The target was a phage tail assembly protein from Desulfovibrionaceae.

Target sequence: MAKNKRITTIELSEPITVGDKEVSQLTMRRCLVRDRIEAQRAAGPDATPGEVEVTLFGLLCDIPSEDLLDMPDGDYELLVEAYLFLKASPRQAPRQEGESQS

Starting nanobody, numbered sequentially along the chain: QVQLVESGGGLVQAGDSLRVSCAGSGFTFSNYAMGWFRQAPGKEREFVASILNPSITGYADSVRGRFTISRDNAESMMYLQMNSLKPEDTAVYYCAALSKSRGGGLEPEDYEYWGQGTQVTVSS

The predicted pose of the binder on its target:
């Protein structure tokens, strides 16, 4: 079963540098609980929530998290959007009321 | 009152290209994640591609590199360009929509609205 191979592609508005290469496209996989635990461990016990998040996205995109720090903030929001898209658990089949609670 | 209508299906030869379209009405298109699913006879409906916005897309492994999803929010249209078609791509292709506020989008159960489907048949 390859259910955990959900991947989405993010086209950056501006390239970032990863190693010696310019990268205009990132690929993000779905976050597992194991990834959250690893991100916290890798970021360290004193890491801020933002540092943990960037570390997590680095793991999910398979690139060094420090290379994400060079991206425009607007492109980082694309990573957040992709993360939320891949993360969602669709539990709602028996419920027919509106999806938005706000 | 939400409606999704697919078009552009047909019979093609292996190796050919085909573009299917989905027209949406009755909702603000840009507020919805859109997806393509397909169902071959005797099989369950499976994910093909998804698009949140022009910069964020997803593909099933079986179609990656051959299929391209796109959307035009101003015209309320979504497209699937299918290149290098194989007999295994033969299926009914469905357009689907899911409010972005819910999240999700890779399982059929995530999607709230569906089109009627368009048949794509790839002959060898």
């Amino acid at each position: 079963m390859a259910k955990n191979k959900r991947i989405t592609t993010i086209e950056l508005s501006e390239p970032i540098t990863v190693g010696d290469k310019e990268v205009s496209q990132l690929t993000m996989r779905r976050c597992l609980v194991r990834d959250r635990i690893e991100a916290q461990r890798a970021a360290g016990p004193d890491a801020t929530p933002g540092e943990v998040e960037v570390t997590l996205f680095g793991l999910l995109c398979d690139i060094p998290s420090e290379d994400l720090l060079d991206m425009p903030d607007g492109d980082y929001e694309l990573l957040v959007e992709a993360y939320l898209f891949l993360k969602a658990s669709p539990r709602q089949a028996p419920r027919q009321e509106g999806e938005s609670q706000s | 009152q939400v409606q999704l209508v697919e078009s552009g299906g047909g019979l093609v030869q292996a190796g050919d290209s085909l573009r299917v379209s989905c027209a949406g009405s009755g909702f603000t298109f840009s507020n919805y994640a859109m997806g393509w699913f397909r169902q071959a006879p005797g099989k369950e409906r499976e994910f093909v591609a998804s698009i949140l916005n022009p910069s964020i897309t997803g593909y099933a492994d079986s179609v990656r590199g051959r299929f391209t999803i796109s959307r035009d929010n101003a015209e309320s249209m979504m497209y699937l360009q299918m290149n290098s078609l194989k007999p295994e791509d033969t299926a009914v292709y469905y357009c689907a929509a899911l409010s972005k506020s819910r999240g999700g989008g890779l399982e059929p159960e995530d999607y709230e609205y569906w089109g009627q489907g368009t048949q794509v048949t790839v002959s060898s």

All structures and outcomes were computer predictions, and none was measured in a laboratory.

## Variant 1

Changing S to T at position 55 in CDR2 and R to G at position 102 in CDR3 was predicted to diminish binding. Binder S55 had shared a backbone hydrogen bond with target E11 and rested against target L78, while binder R102 lay against target Q92. The variant could not be placed reliably, and neither change could be blamed alone.

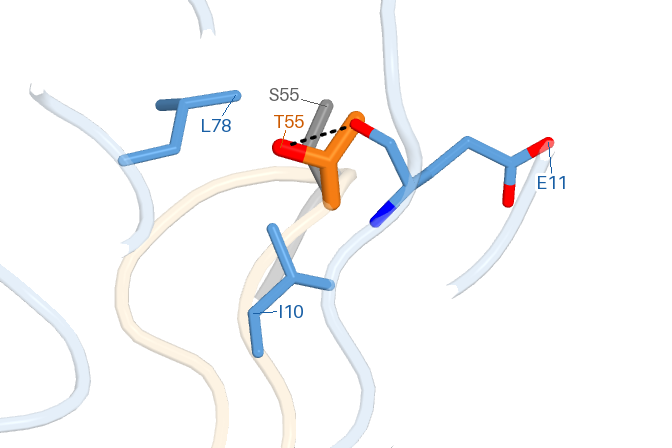
S to T at position 55 is shown with the old side chain gray, the new one orange, and target I10, E11 and L78 blue. Only one of the repeated predictions is pictured each time, with dashes for its possible hydrogen bonds; the text counts only contacts that most of the models share.

## Variant 2

With L to K at position 98 and G to K at position 103, both in CDR3, predicted affinity rose sharply. Position 98 made no lasting contact either way, but where G103 had grazed target A88, K103 lay against target K87. The pose shifted, and binder D61, G104 and G105 gained backbone hydrogen bonds with target N4, L84 and F85, respectively. These bonds may explain the gain, although neither lysine was tested alone. This became the working design.

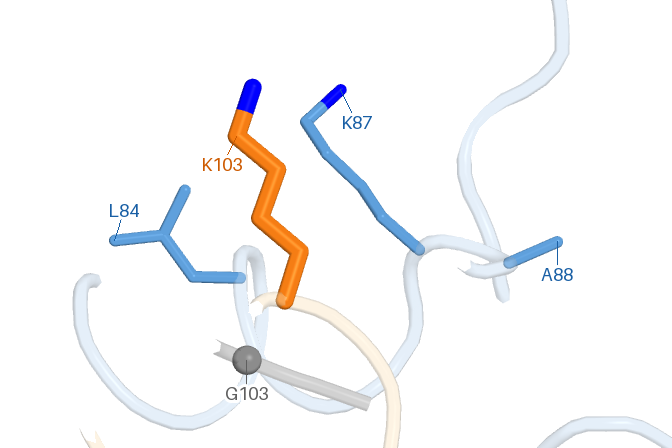
G to K at position 103 is shown with target L84, K87 and A88.

## Variant 3

The modelled interface deteriorated greatly after R to N at position 102. The arginine had only brushed target R95, yet without it no reliable pose emerged. That marginal contact did not explain the loss.

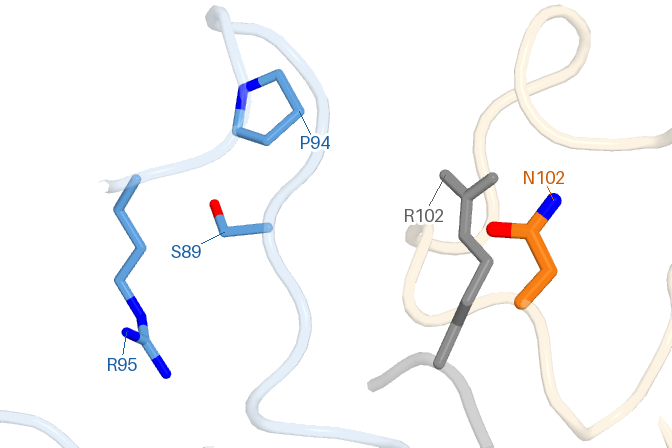
R to N at position 102 is shown with target S89, P94 and R95.

## Variant 4

Combining R to D at position 102 with Y to F at position 111 was expected to give a much weaker binder. These CDR3 residues had skimmed target R95 and F85, respectively, and the variant's placement was uncertain. Given variant 3, losing the arginine may have been enough.

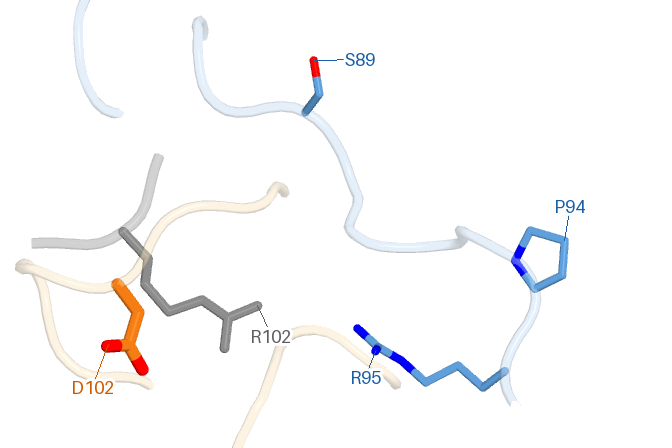
R to D at position 102 appears with target S89, P94 and R95.

## Variant 5

S to W at position 55 with R to K at position 102 left predicted affinity about level, and the pair was not kept. W55 preserved the backbone bond to target E11 and the contacts with target E11 and L78. K102 had no stable partner. Its tolerance, unlike the earlier replacements, suggested that positive charge mattered there.

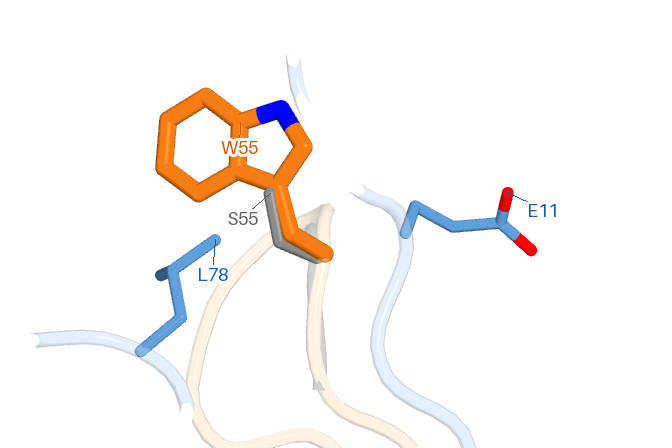
S to W at position 55 appears with target E11 and L78.

## Variant 6

A variant with I to F at position 51 and L to F at position 52, both in CDR2, underperformed in silico. Position 51 lost a faint contact with target F85, while F52 met target E81 and F85 as leucine had. The rings reached no new partners, and either may have fitted the loop less well.

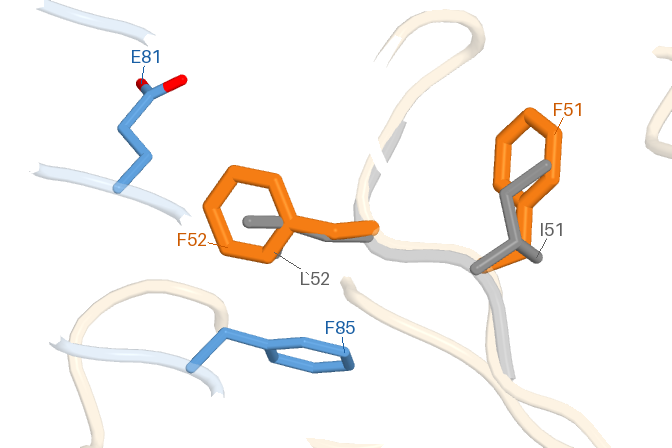
I to F at position 51 and L to F at position 52 appear with target E81 and F85.

## Variant 7

Predicted affinity fell with S to D at position 99 and K to G at position 103. Position 99 had no steady contact before or after. G103 gave up the packing against target K87 for a backbone hydrogen bond to target S89, and binder G104 gained one with target F85. These bonds apparently did not offset the lost lysine, the added negative charge, or both.

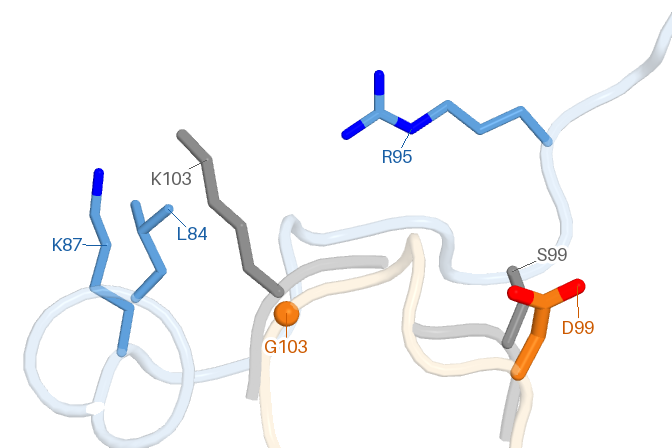
S to D at position 99 and K to G at position 103 appear with target L84, K87 and R95.

## Variant 8

E to Q at position 107 in CDR3 was predicted to diminish binding severely. E107 had formed salt bridges with target R6 and R30, and the variant had no dependable pose. Glutamine is similar in size but neutral, so the negative charge was probably what suited these arginines.

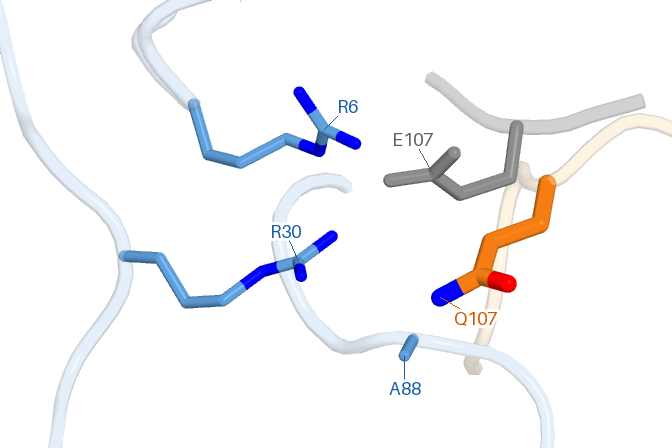
E to Q at position 107 is overlaid on the working design's pose, with target R6, R30 and A88.

## Variant 9

S to F at position 55 made little difference in silico and was not adopted. F55 kept the backbone bond to target E11 and still lay against target E11 and L78. A main-chain bond needs no particular side chain, which may explain the tolerance.

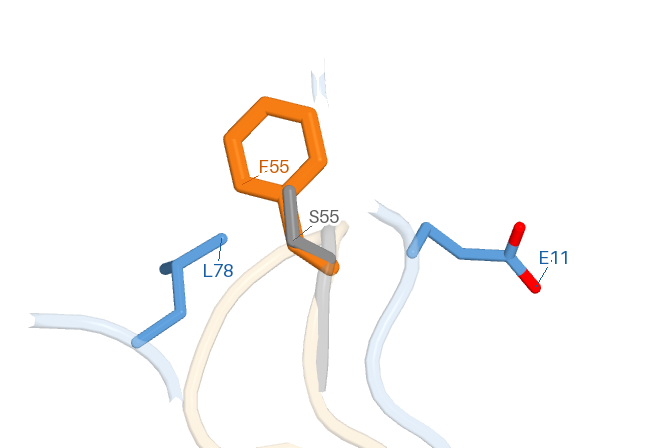
S to F at position 55 is shown with target E11 and L78.

## Variant 10

After G to F at position 58 in CDR2 and L to V at position 106 in CDR3, the modelled interface deteriorated markedly. G58 had grazed target I7 and L106 had leaned on target R6, but the variant could not be positioned with confidence. Crowding by the ring or the shorter reach of valine could have been responsible.

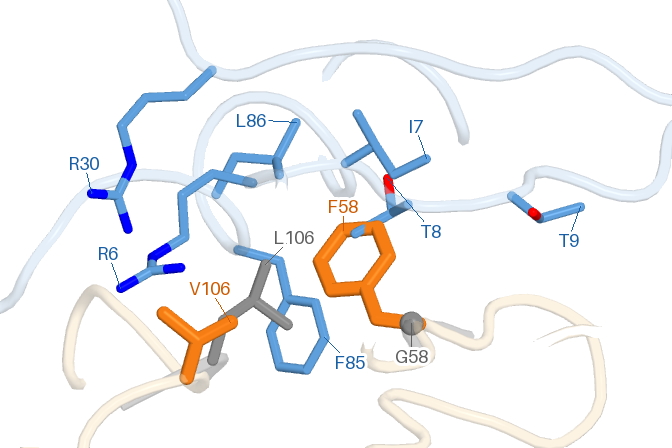
G to F at position 58 and L to V at position 106 are overlaid on the earlier pose, with target residues including R6, I7, T8 and F85.

## Variant 11

T to N at position 57 in CDR2, together with E to Q at position 107, sent predicted affinity steeply down. T57 had paired with the backbone of target T9, and E107 with target R6 and R30. No reliable pose remained. Because the glutamine had been very damaging alone, the asparagine's effect was unresolved.

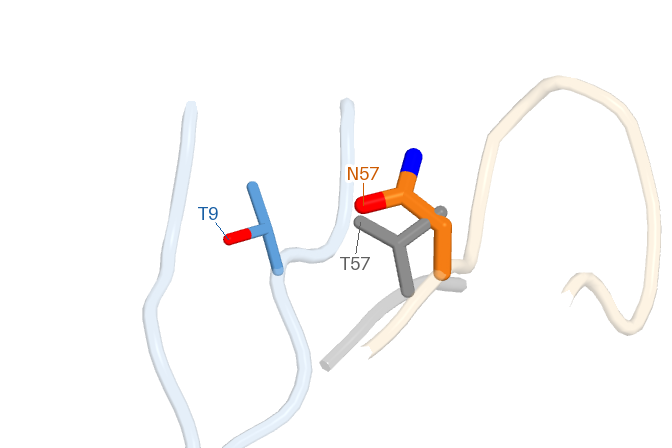
T to N at position 57 is shown with target T9.

## Variant 12

The variant carrying T to P at position 57 and S to I at position 101 underperformed badly in silico. Its placement was uncertain. Binder S101 had lacked a steady contact, whereas T57 had bonded to the backbone of target T9. Proline has no amide hydrogen and may have disrupted that pairing.

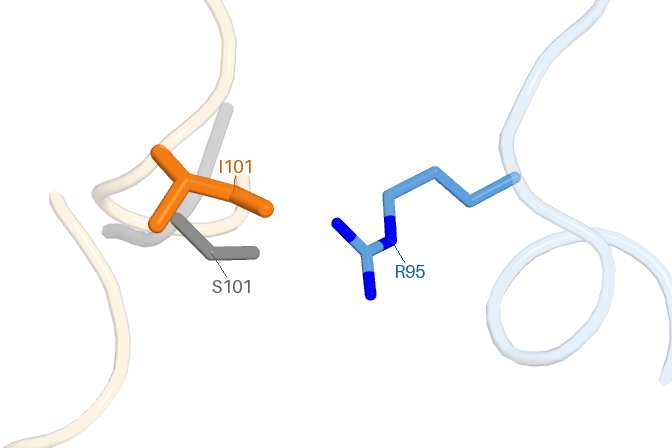
S to I at position 101 is overlaid on the working design's pose, with target R95.

## Variant 13

I to N at position 51 was expected to yield a far weaker binder. Its light touch on target F85 disappeared, binder A33 also lost contact with F85, and binder I56 separated from target I10 and E81. These indirect losses suggested that the hydrophobic isoleucine held the binding loops in shape.

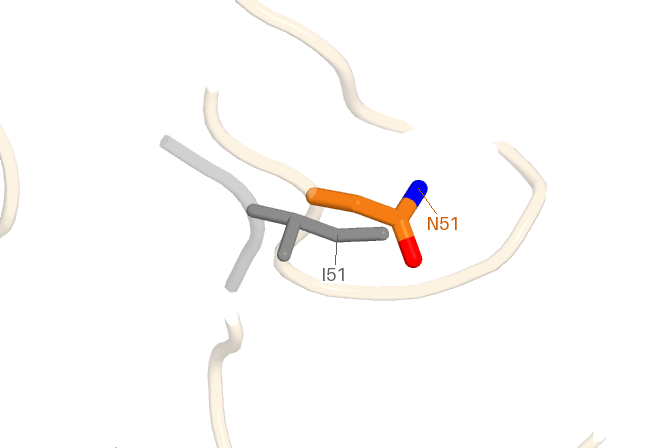
I to N at position 51 is shown, with no target residue near enough to draw.

## Variant 14

Predicted affinity fell heavily with S to I at position 50 and T to N at position 57. S50 had sat against target F85, and T57 had bonded to target T9. The variant gave no trustworthy pose. Isoleucine may have crowded the target's ring, or asparagine may have unsettled the strand pairing.

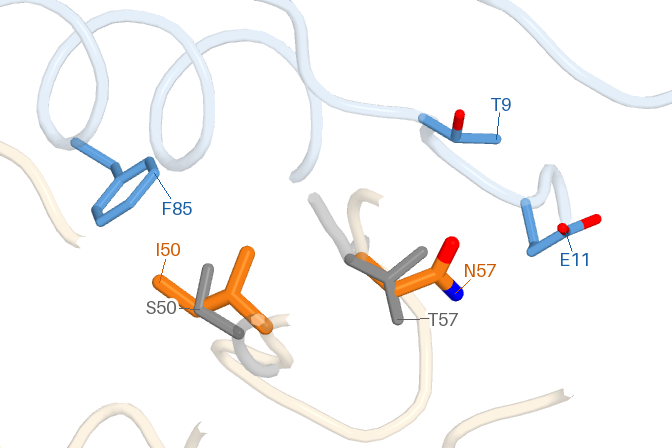
S to I at position 50 and T to N at position 57 appear with target T9, E11 and F85.

## Variant 15

G to A at position 58 was predicted to boost binding. Glycine had only skimmed target I7, whereas alanine settled against target T8, and binder L106 gained contact with target F85. A methyl group plausibly filled a small gap or steadied the strand. This became the working design.

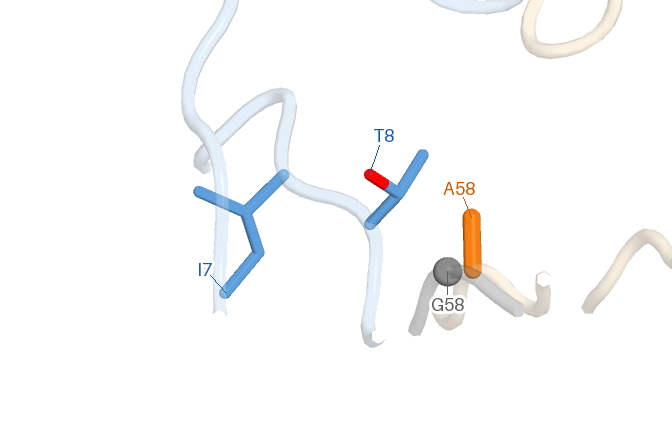
G to A at position 58 is shown with target I7 and T8.

## Variant 16

With K to N at position 98 and K to L at position 103, the modelled interface deteriorated. Position 98 still had no stable partner, and position 103 moved from target K87 to target P90. Binder I56 gained contact with target F85, but binder D61 lost its hydrogen bonds to target N4 and K5, which may have cost more.

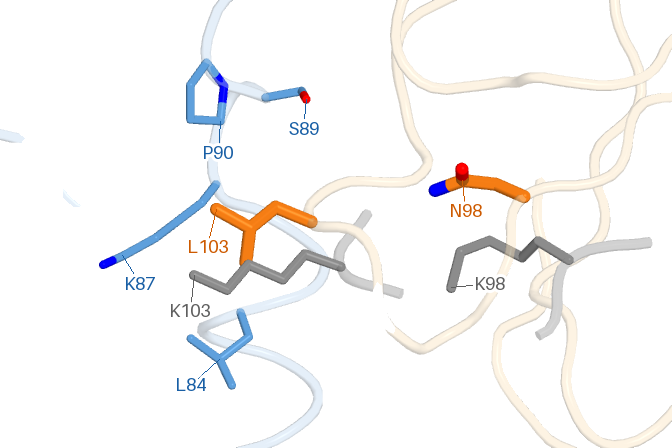
K to N at position 98 and K to L at position 103 appear with target L84, K87, S89 and P90.

## Best design and target preferences

Variant 15 was the best design and far outperformed the start in silico, with a confidently predicted interface. It carried L to K at position 98, G to K at position 103 and G to A at position 58.

Final sequence: QVQLVESGGGLVQAGDSLRVSCAGSGFTFSNYAMGWFRQAPGKEREFVASILNPSITAYADSVRGRFTISRDNAESMMYLQMNSLKPEDTAVYYCAAKSKSRKGGLEPEDYEYWGQGTQVTVSS

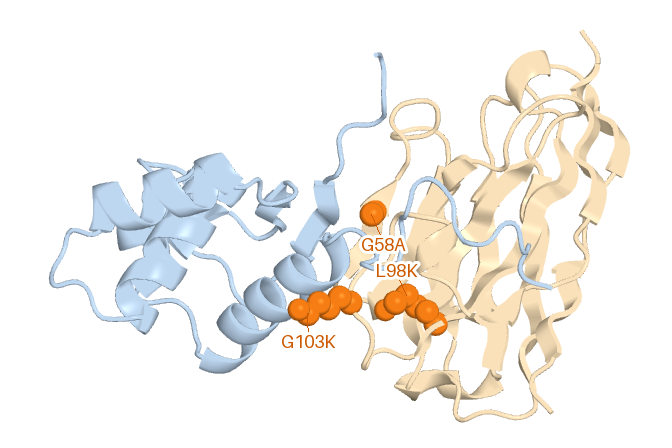
The final complex is shown with the target pale blue, the binder pale orange and the changed side chains as orange spheres.

The predictions favored a CDR2 that paired its backbone with the target strand at T9 and E11. Binder position 55 accepted serine or an aromatic residue, position 58 did best with a small alanine, and threonine appeared safest at 57, although it was never changed alone. Binder A33, S50 and L52 offered small or aliphatic side chains to target F85, while hydrophobic I56 spanned the target's strand and helix and polar N53 hydrogen-bonded to target E81. In the framework, D61 engaged target N4 and K5, and R64 lay against target I7.

In CDR3, the predictions favored a negative charge at 107 facing target R6 and R30, leucine at 106, and backbone bonds from G104 and G105 to target L84 and F85. They also favored the lysine pair at 98 and 103 and, for reasons the contacts left open, a positive residue at 102. They argued most directly against removing the charge at 102 or 107 and against a polar residue at 51. Proline at 57 and bulk at 50 or 58 also looked unfavorable, but were seen only alongside other changes.